Q: The target is a DUF4397 domain-containing protein from the Bacteroidota/Chlorobiota group, and the binder is a nanobody, numbered sequentially along the chain shown.

Target sequence: MANTINVKQCDNELIILAYQGSASFELCRILSGNYNSVNVNINIYPGQFQGTLLLDGINIGLNGNYNIALAPGIYSLIGLCVDWGGPQACAFSLNGVGVSMITTGASIGLFAYTAPVTLTV

Starting nanobody: QVQLQESGGGLVQPGGSLRLSCAASGFTVRGNVMGWFRQAPGKEREFVAASLSIVGLTNYADSVKGRFTISTDNAKNTVYLQMNSLNSGDTAVYYCAAQRFVFGYFSPESSYNYWGQGTQVTVSS

In silico complex, binder last:
């Protein structure tokens, strides 16, 4: 099964965690500064997971297509949005559907997170 | 003035149970990664459990899965480690730790920037 995560807003960190049963792991982490552009597509395909996809766009715009191999199965994804100070922005979509954010109200640190969204690989 | 204060350690017989507490001040445990580590004499400090309670995430070392449970009481700003079915391999100093503003991997101790003083757990017959 082919799946795509699109990220067009990230200030400063978007961390996507994956759950499968009681196991959890960091699927990807995207870093961006206040004024950097982000347009990232992450394609998830069946295969052996090779560890966290880390994309560092702090000092330069982050744009492109990336791949994650993930063993077939059903996962729950949770997004965490972290601010280091300054403007806050964080959004991603899964397979073209925007994932709803829940704000914490914090002015720094974890300022938003998502409810679990299902990923079937 | 971030502080982590562990309590609840002690002497317990094999097969017994203990609950460790970690009271936090200077930050809210709910919105930060909280972890438990342990260090036996002559060994490296090892990961035990971690949680990010605001989203209901937990992770455990394989050696404690099914026997230990990490939980939080957000009103008391306290993290717990319930340890059941204890054996001699669980004897160690247990440390509470936090990843304030980091949100790194749960298991590497380098991801944690705040640490408690430790509490001794001894499992002996």
């Amino acid at each position: 099964m082919a799946n795509t995560i699109n990220v067009k807003q990230c200030d400063n960190e978007l961390i996507i965690l994956a759950y499968q049963g009681s196991a959890s792991f960091e699927l990807c982490r995207i870093l961006s500064g206040n004024y950097n552009s982000v347009n990232v597509n992450i394609n998830i395909y069946p295969g052996q997971f090779q560890g966290t996809l880390l994309l560092d766009g702090i000092n330069i715009g982050l744009n492109g297509n990336y791949n994650i191999a993930l063993a077939p199965g059903i996962y729950s994804l949770i997004g965490l949005c972290v601010d280091w100070g300054g403007p806050q922005a964080c959004a991603f979509s899964l397979n073209g559907v925007g994932v709803s954010m829940i704000t914490t109200g914090a002015s720094i640190g974890l300022f938003a997170y998502t409810a679990p969204v299902t990923l079937t690989v | 003035q971030v502080q982590l204060q562990e309590s609840g350690g002690g002497l317990v017989q094999p097969g017994g149970s203990l609950r460790l507490s970690c009271a936090a001040s200077g930050f809210t445990v709910r919105g930060n990664v909280m972890g438990w580590f342990r260090q036996a004499p002559g060994k490296e400090r090892e990961f035990v459990a971690a949680s990010l309670s605001i989203v209901g995430l937990t992770n455990y070392a394989d050696s404690v899965k099914g026997r230990f449970t990490i939980s939080t009481d957000n009103a008391k700003n306290t993290v717990y480690l319930q340890m059941n079915s204890l054996n001699s391999g669980d004897t160690a100093v247990y440390y509470c730790a936090a990843q304030r503003f980091v949100f790194g991997y749960f298991s590497p101790e380098s991801s944690y920037n705040y640490w408690g003083q430790g509490t001794q757990v001894t499992v002996s017959s």

Structures and outcomes alike are computed: a model predicts each interface and estimates from it how binding changes, and nothing here is measured. The first variant carries two substitutions in the third binding loop (CDR3), Arg100Lys and Ser111Glu. What do the old residues touch, and what happens?

A: Neither Arg100 nor Ser111 has a steady contact with the target. The variant is nevertheless a better predicted binder than the starting design, so it becomes the reference. Lys100 and Glu111 don't reach the target steadily either. Lysine keeps the positive charge of arginine, while glutamate adds a negative one, but the contacts don't explain the gain, and the pair can't be split into separate contributions.

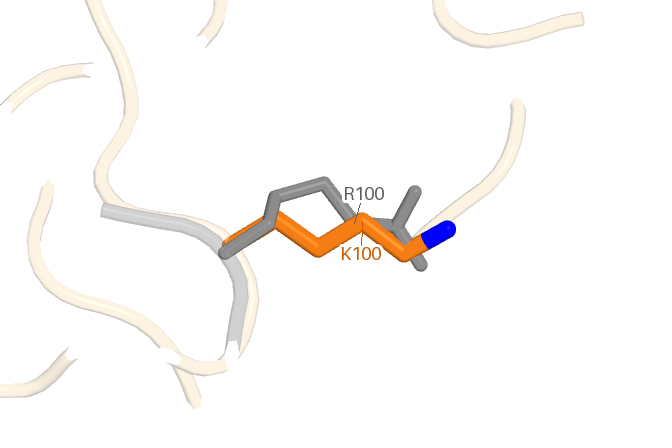
Close-up of Arg100Lys, with the old side chain in gray and the new one in orange; target residues would be blue, but none is close enough to be drawn. Each close-up shows one of several predicted models, with close polar atoms joined by dashes; the description keeps to bonds found in a majority of the models.

Q: Next is Phe103Trp, also in CDR3. In the reference, Phe103 sits against the target's Ile15, Val82 and Leu110, and its backbone hydrogen-bonds to the target's Arg29. Does a larger aromatic ring do more there?

A: The modelled interaction gets weaker, so the reference keeps Phe103. The model can't place this variant reliably, which means no new contacts can be read. Tryptophan is still hydrophobic, so lost greasiness is an unlikely cause; its extra bulk may simply be hard to fit.

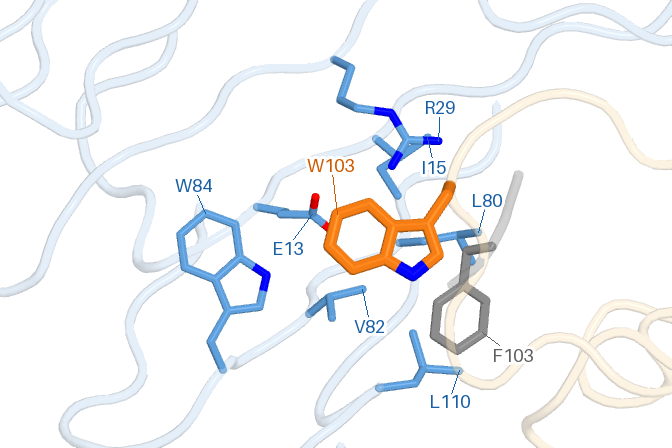
Close-up of Phe103Trp, with the variant laid onto the earlier design's pose, near the target's Glu13, Ile15, Arg29, Leu80, Val82, Trp84 and Leu110.

Q: Now two substitutions in different loops: Val55Ala in CDR2 and Gly104Phe in CDR3. Val55 rests on the target's Ile78 and Tyr113, while Gly104 only grazes Arg29.

A: This is a much poorer predicted binder, and neither change is kept. The placement is too uncertain to show what Ala55 or Phe104 touches. Alanine offers less hydrophobic surface than valine, and phenylalanine puts a large ring where glycine has no side chain. Either could hurt, and the pair alone doesn't say which matters more.

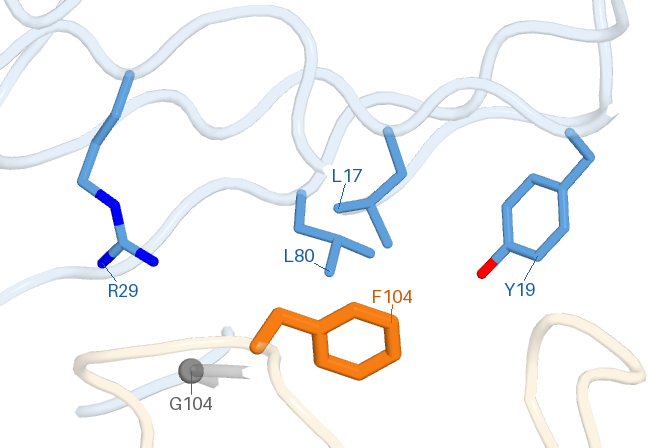
Close-up of Gly104Phe, with the target's Leu17, Tyr19, Arg29 and Leu80.

Q: What about Phe101Leu together with Val102Ile, neighbors in CDR3? Phe101 lies against the target's Ile108 and Gly109, and Val102 makes only light contact with Arg29.

A: The modelled interaction weakens, and the reference stands. No dependable contacts emerge for Leu101 or Ile102. Both new residues are hydrophobic, so polarity isn't the issue; losing the flat aromatic ring at 101 is one possible reason, but the extra bulk at 102 arrives at the same time.

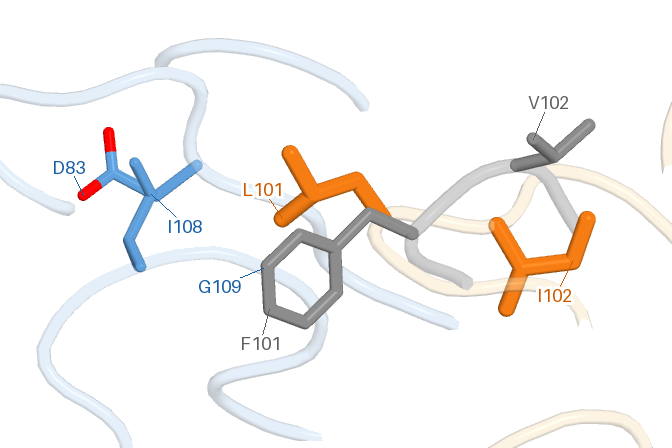
Close-up of Phe101Leu and Val102Ile, with the target's Asp83, Ile108 and Gly109.

Q: Gly104 comes up again, this time alone, as Gly104Lys. It still only brushes Arg29, and the target's Glu26 is nearby. Could a positive charge find a partner?

A: As a predicted binder, the variant is poorer than the reference, which keeps its glycine. The model doesn't settle on a trustworthy arrangement, so it is unclear whether Lys104 ever meets Glu26. A long side chain where there was none probably costs more than any charge attraction returns.

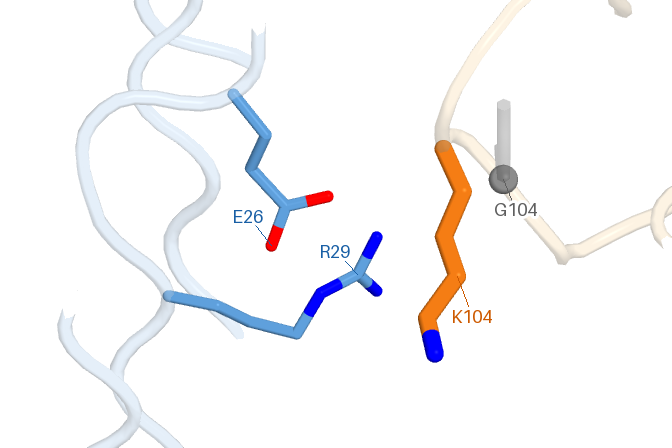
Close-up of Gly104Lys, with the target's Glu26 and Arg29.

Q: One position along is Tyr105Ile. Tyr105 packs against the target's Glu26 and hydrogen-bonds to Thr52. Isoleucine can't make that hydrogen bond with its side chain, so how much does it matter?

A: Hardly at all by this prediction: the modelled interaction is about as strong as before, and the reference keeps Tyr105. Ile105 has no steady contact with the target, and the backbone hydrogen bond from Phe103 to Arg29 disappears too. Elsewhere, though, Ile54 gains contact with the target's Thr104, Val55 with Leu80, and the binder's Phe106 with Ser24. Those new contacts may offset the losses.

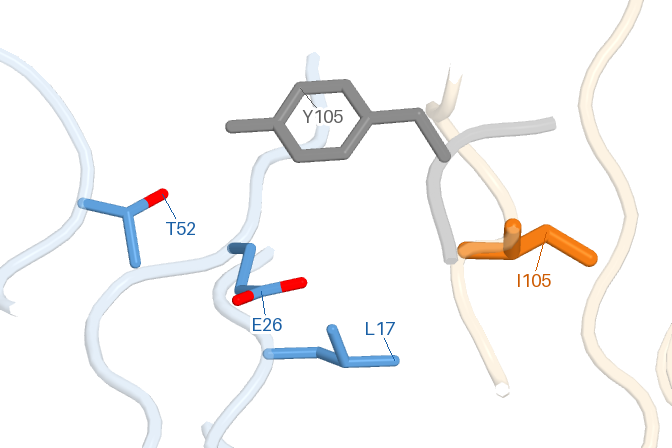
Close-up of Tyr105Ile, with the target's Leu17, Glu26 and Thr52.

Q: Back to Gly104, now with the opposite charge: Gly104Glu. The glycine's slight contact is with Arg29, which is positive.

A: The variant is a much poorer predicted binder, and glycine stays. Again the predicted placement is too shaky for contacts to be listed. A negative charge could in principle attract Arg29, yet it could also repel Glu26. Since lysine does poorly here as well, the simplest inference is that this spot has little room for a long side chain of either charge.

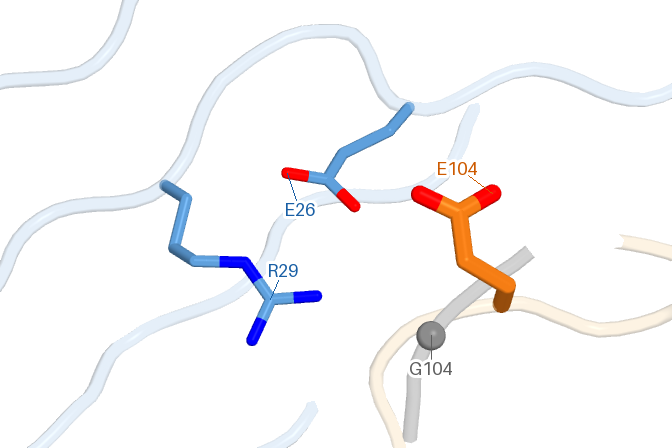
Close-up of Gly104Glu, with the variant laid onto the earlier design's pose, near the target's Glu26 and Arg29.

Q: The following variant pairs Ile54Lys in CDR2 with Tyr105Phe in CDR3. Ile54 nestles against the target's Leu110 and Tyr113; Tyr105 contacts Glu26 and hydrogen-bonds to Thr52.

A: The modelled interaction becomes much weaker, and both original residues remain. No reliable contacts can be assigned to Lys54 or Phe105. A charged lysine is a poor match for a hydrophobic neighborhood, which makes it a plausible culprit. Phe105 loses only the hydroxyl, and the Tyr105Ile result suggests that this group is not essential, but the pair doesn't separate the two effects.

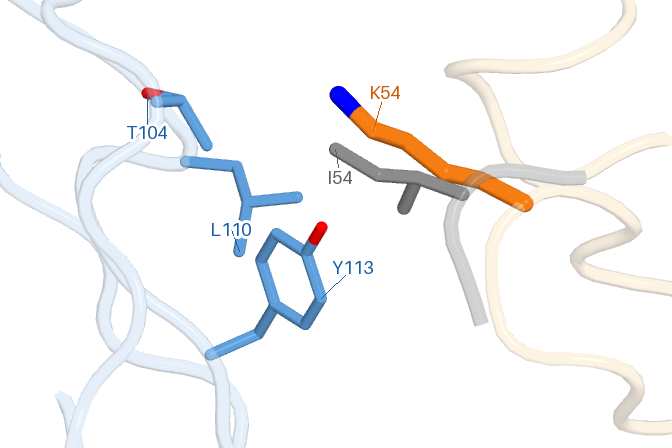
Close-up of Ile54Lys, with the target's Thr104, Leu110 and Tyr113.

Q: Ile54 also appears in a gentler form, Ile54Leu, joined by Phe101Gln. The old residues are those already described: Ile54 on Leu110 and Tyr113, Phe101 on Ile108 and Gly109.

A: This too is a much poorer predicted binder, so the reference doesn't change. The model gives no secure position for either new side chain. Leucine is as greasy as isoleucine and similar in size, whereas glutamine swaps an aromatic ring for a polar chain. That makes Phe101Gln the likelier source of the loss, though it is never tried alone.

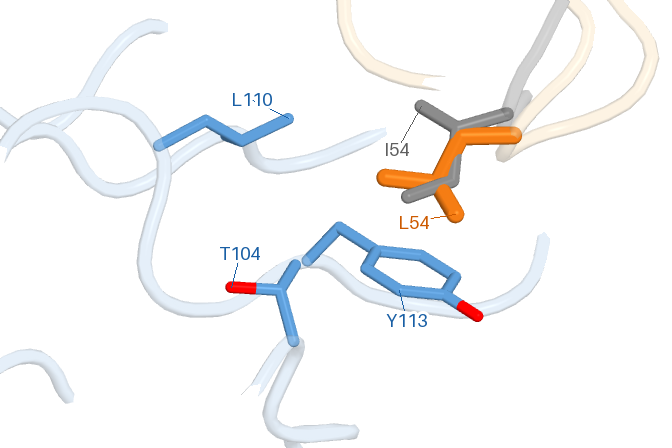
Close-up of Ile54Leu, with the target's Thr104, Leu110 and Tyr113.

Q: Tyr105Phe returns with a different partner, Arg30Phe in CDR1. Arg30 makes only a glancing contact with the target's Tyr113, and Tyr105 has its usual contacts with Glu26 and Thr52.

A: The prediction is for weaker binding, and neither substitution is carried forward. There is no well-defined set of new contacts to compare. Replacing arginine removes a positive charge and adds a hydrophobic ring at the edge of the contact area, while Phe105 can no longer hydrogen-bond through a hydroxyl. Which of these matters is open.

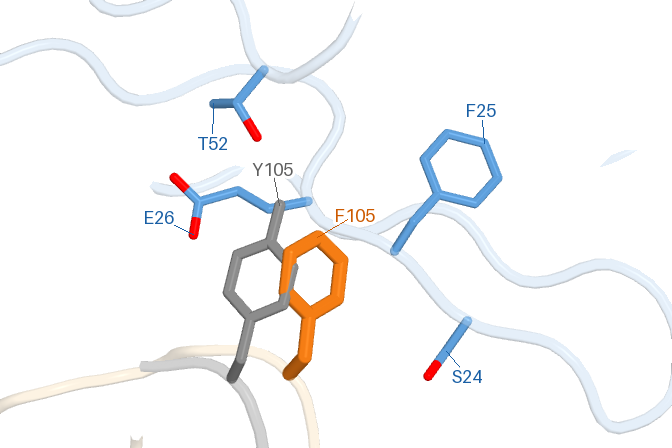
Close-up of Tyr105Phe, with the target's Ser24, Phe25, Glu26 and Thr52.

Q: Position 103 is next, going small and polar: Phe103Ser. That gives up a ring resting on Ile15, Val82 and Leu110. Isn't the backbone hydrogen bond to Arg29 at stake as well?

A: It is, and it is lost, yet the variant is a far better predicted binder and becomes the new reference. Ser103 itself only skims Ile15, Glu26 and Arg29. Around it, Phe101 now reaches Val82 and Trp84, and the backbone of Gly104 hydrogen-bonds to Glu26, while Ile54 lets go of Leu110. A likely reading is that the smaller residue lets its neighbors sit closer to the target, which also fits the poor result for the bulkier tryptophan.

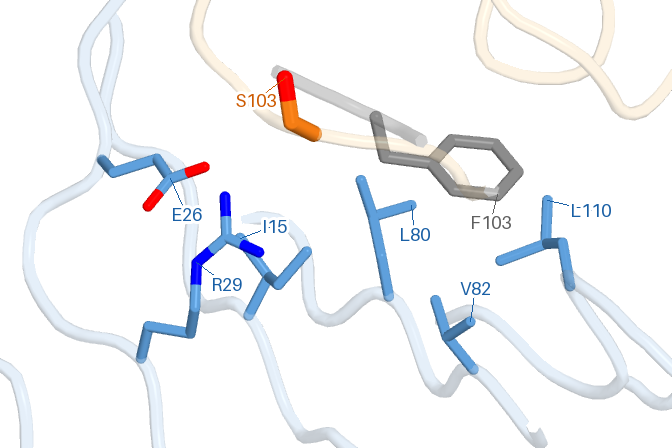
Close-up of Phe103Ser, with the target's Ile15, Glu26, Arg29, Leu80, Val82 and Leu110.

Q: With Ser103 in place, the next pair is Val102Ile and Tyr105Pro. Val102 now lightly touches Ile15, Arg29, Leu80, Val82 and Leu110, and Tyr105 still contacts Glu26 and hydrogen-bonds to Thr52.

A: The modelled interaction is much weaker, and the reference holds on to Val102 and Tyr105. Where the new residues would sit can't be said with any confidence. Proline restricts the backbone, so it may disturb the loop's shape. Val102Ile only adds a little bulk, but its share of the loss is unknown.

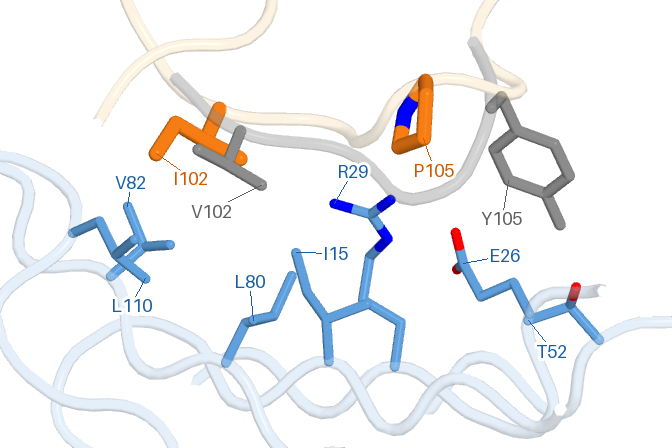
Close-up of Val102Ile and Tyr105Pro, with the target's Ile15, Glu26, Arg29, Thr52, Leu80, Val82 and Leu110.

Q: Turning to CDR1, Gly31Asn gives a side chain to a glycine that only just meets the target's Leu110. Does that help or crowd the site?

A: It helps: the variant is a better predicted binder and becomes the reference. Asn31 still touches Leu110 lightly and now meets Thr104 as well. A polar side chain next to a threonine is a reasonable match, although the new contact is slight and may not account for the whole gain.

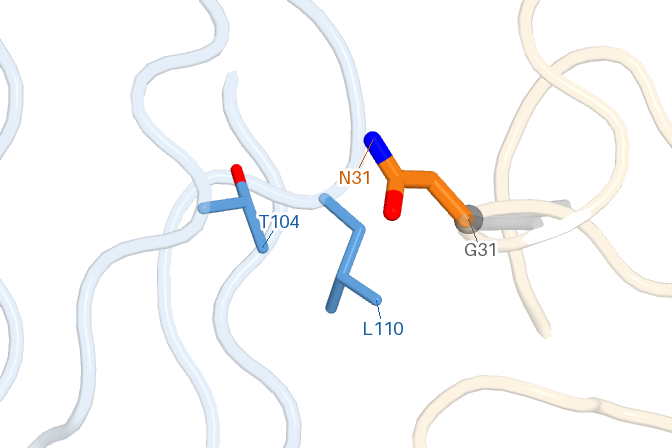
Close-up of Gly31Asn, with the target's Thr104 and Leu110.

Q: Also in CDR1, Met34Val changes a residue with no steady contact with the target.

A: The prediction is essentially level with the reference, which keeps Met34. Val34 has no steady target contact either. One hydrophobic residue replaces another away from the interface, so a neutral result is unsurprising.

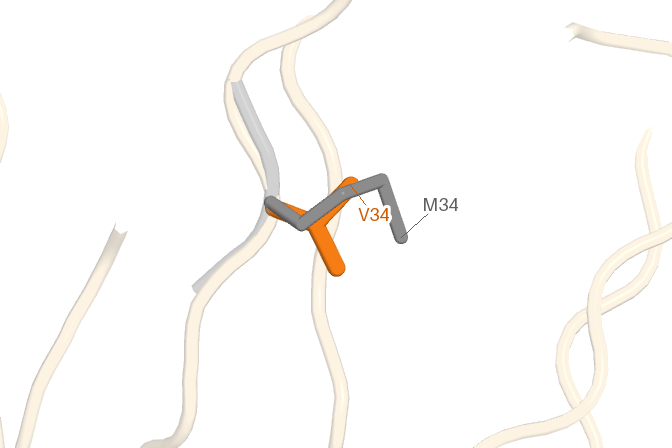
Close-up of Met34Val, with no target residue close enough to be drawn.

Q: In CDR2, Leu57Met swaps one greasy side chain for a more flexible one. Leu57 now packs against the target's Tyr19.

A: No real difference is predicted, and Leu57 stays in the reference. Met57 leans on Leu17 instead of Tyr19, and Phe101 picks up Ile108. Since methionine is also hydrophobic and close in size, it probably serves this greasy surface about equally well.

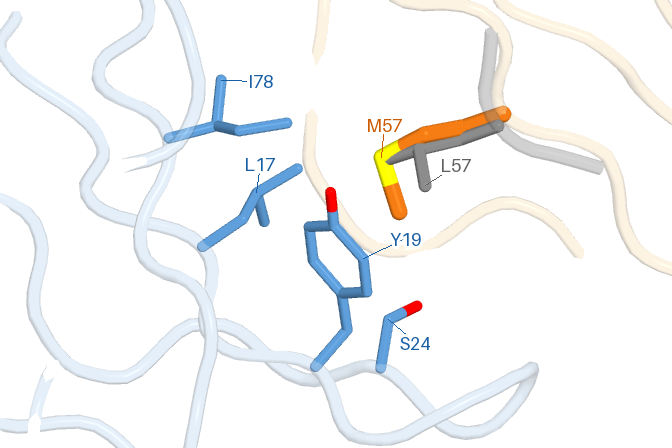
Close-up of Leu57Met, with the target's Leu17, Tyr19, Ser24 and Ile78.

Q: Then Phe101Tyr with Val102Ile. Phe101 now packs against Val82, Trp84 and Gly109, and Val102 against Leu110. Tyrosine keeps the ring and adds a hydroxyl.

A: This variant is a poorer predicted binder, and the reference is unchanged. Tyr101 loses steady contact with the target altogether. Ile102 does more than valine did, touching Ile15 and Leu110 and hydrogen-bonding through its backbone to Arg29, and Tyr105 gains Phe25. The gains don't make up the difference, and the added polarity at 101 may be why, though the two substitutions are not separated.

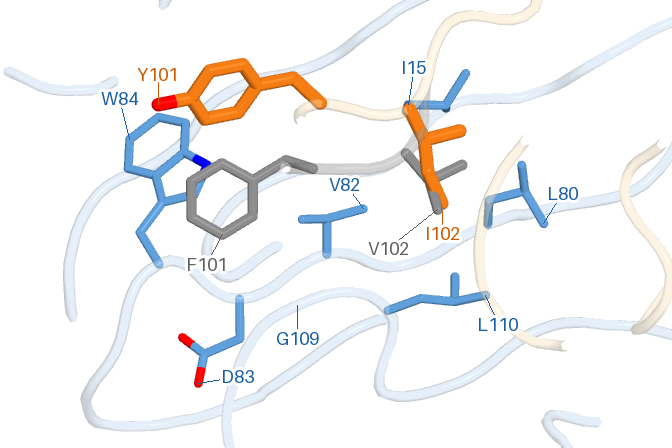
Close-up of Val102Ile and Phe101Tyr, with the target's Ile15, Leu80, Val82, Asp83, Trp84, Gly109 and Leu110.

Q: Which design is the best overall, then?

A: The reference with Asn31, Lys100, Ser103 and Glu111, which is a far better predicted binder than the starting nanobody.

Final sequence: QVQLQESGGGLVQPGGSLRLSCAASGFTVRNNVMGWFRQAPGKEREFVAASLSIVGLTNYADSVKGRFTISTDNAKNTVYLQMNSLNSGDTAVYYCAAQKFVSGYFSPESEYNYWGQGTQVTVSS

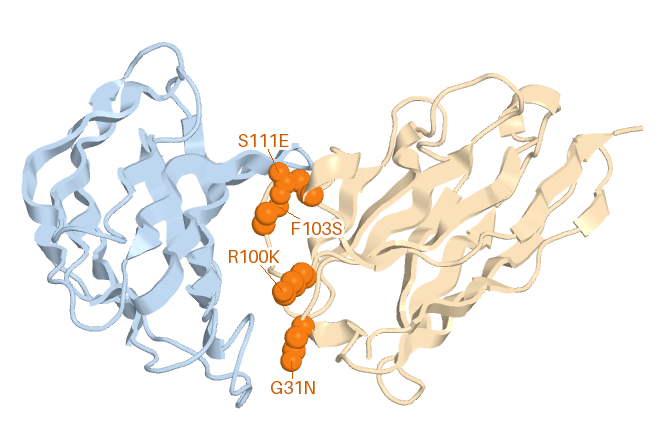
The whole final complex, with the target in pale blue, the binder in pale orange, and the side chains that differ from the start as orange spheres.

Q: What does this target want from a binder?

A: The predictions favor a hydrophobic CDR2 set against the target's greasy strands. Leu52 meets Leu80, Ile54 meets Tyr113, Val55 meets Ile78 and Tyr113, and Leu57 meets Tyr19. Position 57 accepts methionine; Leu52 is never varied. Changes at 54 and 55 appear only in losing pairs, so keeping those residues is sensible but not proven necessary, and a charge at 54 looks especially risky.

In CDR3, position 103 favors a small residue: serine does far better than phenylalanine, and tryptophan does worse. Gly104 is best left alone, since lysine and glutamate each fail there on their own, and phenylalanine is part of a failing pair. Phe101 appears to want a plain aromatic ring, as leucine, glutamine and tyrosine all come with losses, but always beside another substitution. Val102Ile is likewise never tested by itself. Tyr105 contacts Glu26 and Thr52, yet isoleucine does about as well, so its hydrogen bond seems dispensable; proline there is a risk.

In CDR1, asparagine at 31 is favored, near Thr104 and Leu110. The gain from Lys100 and Glu111 comes without steady contacts, a reminder that the visible interface doesn't explain every prediction. The main things to avoid are bulk at 103 and 104, and polar or charged side chains where the CDR2 residues and Phe101 meet the hydrophobic surface.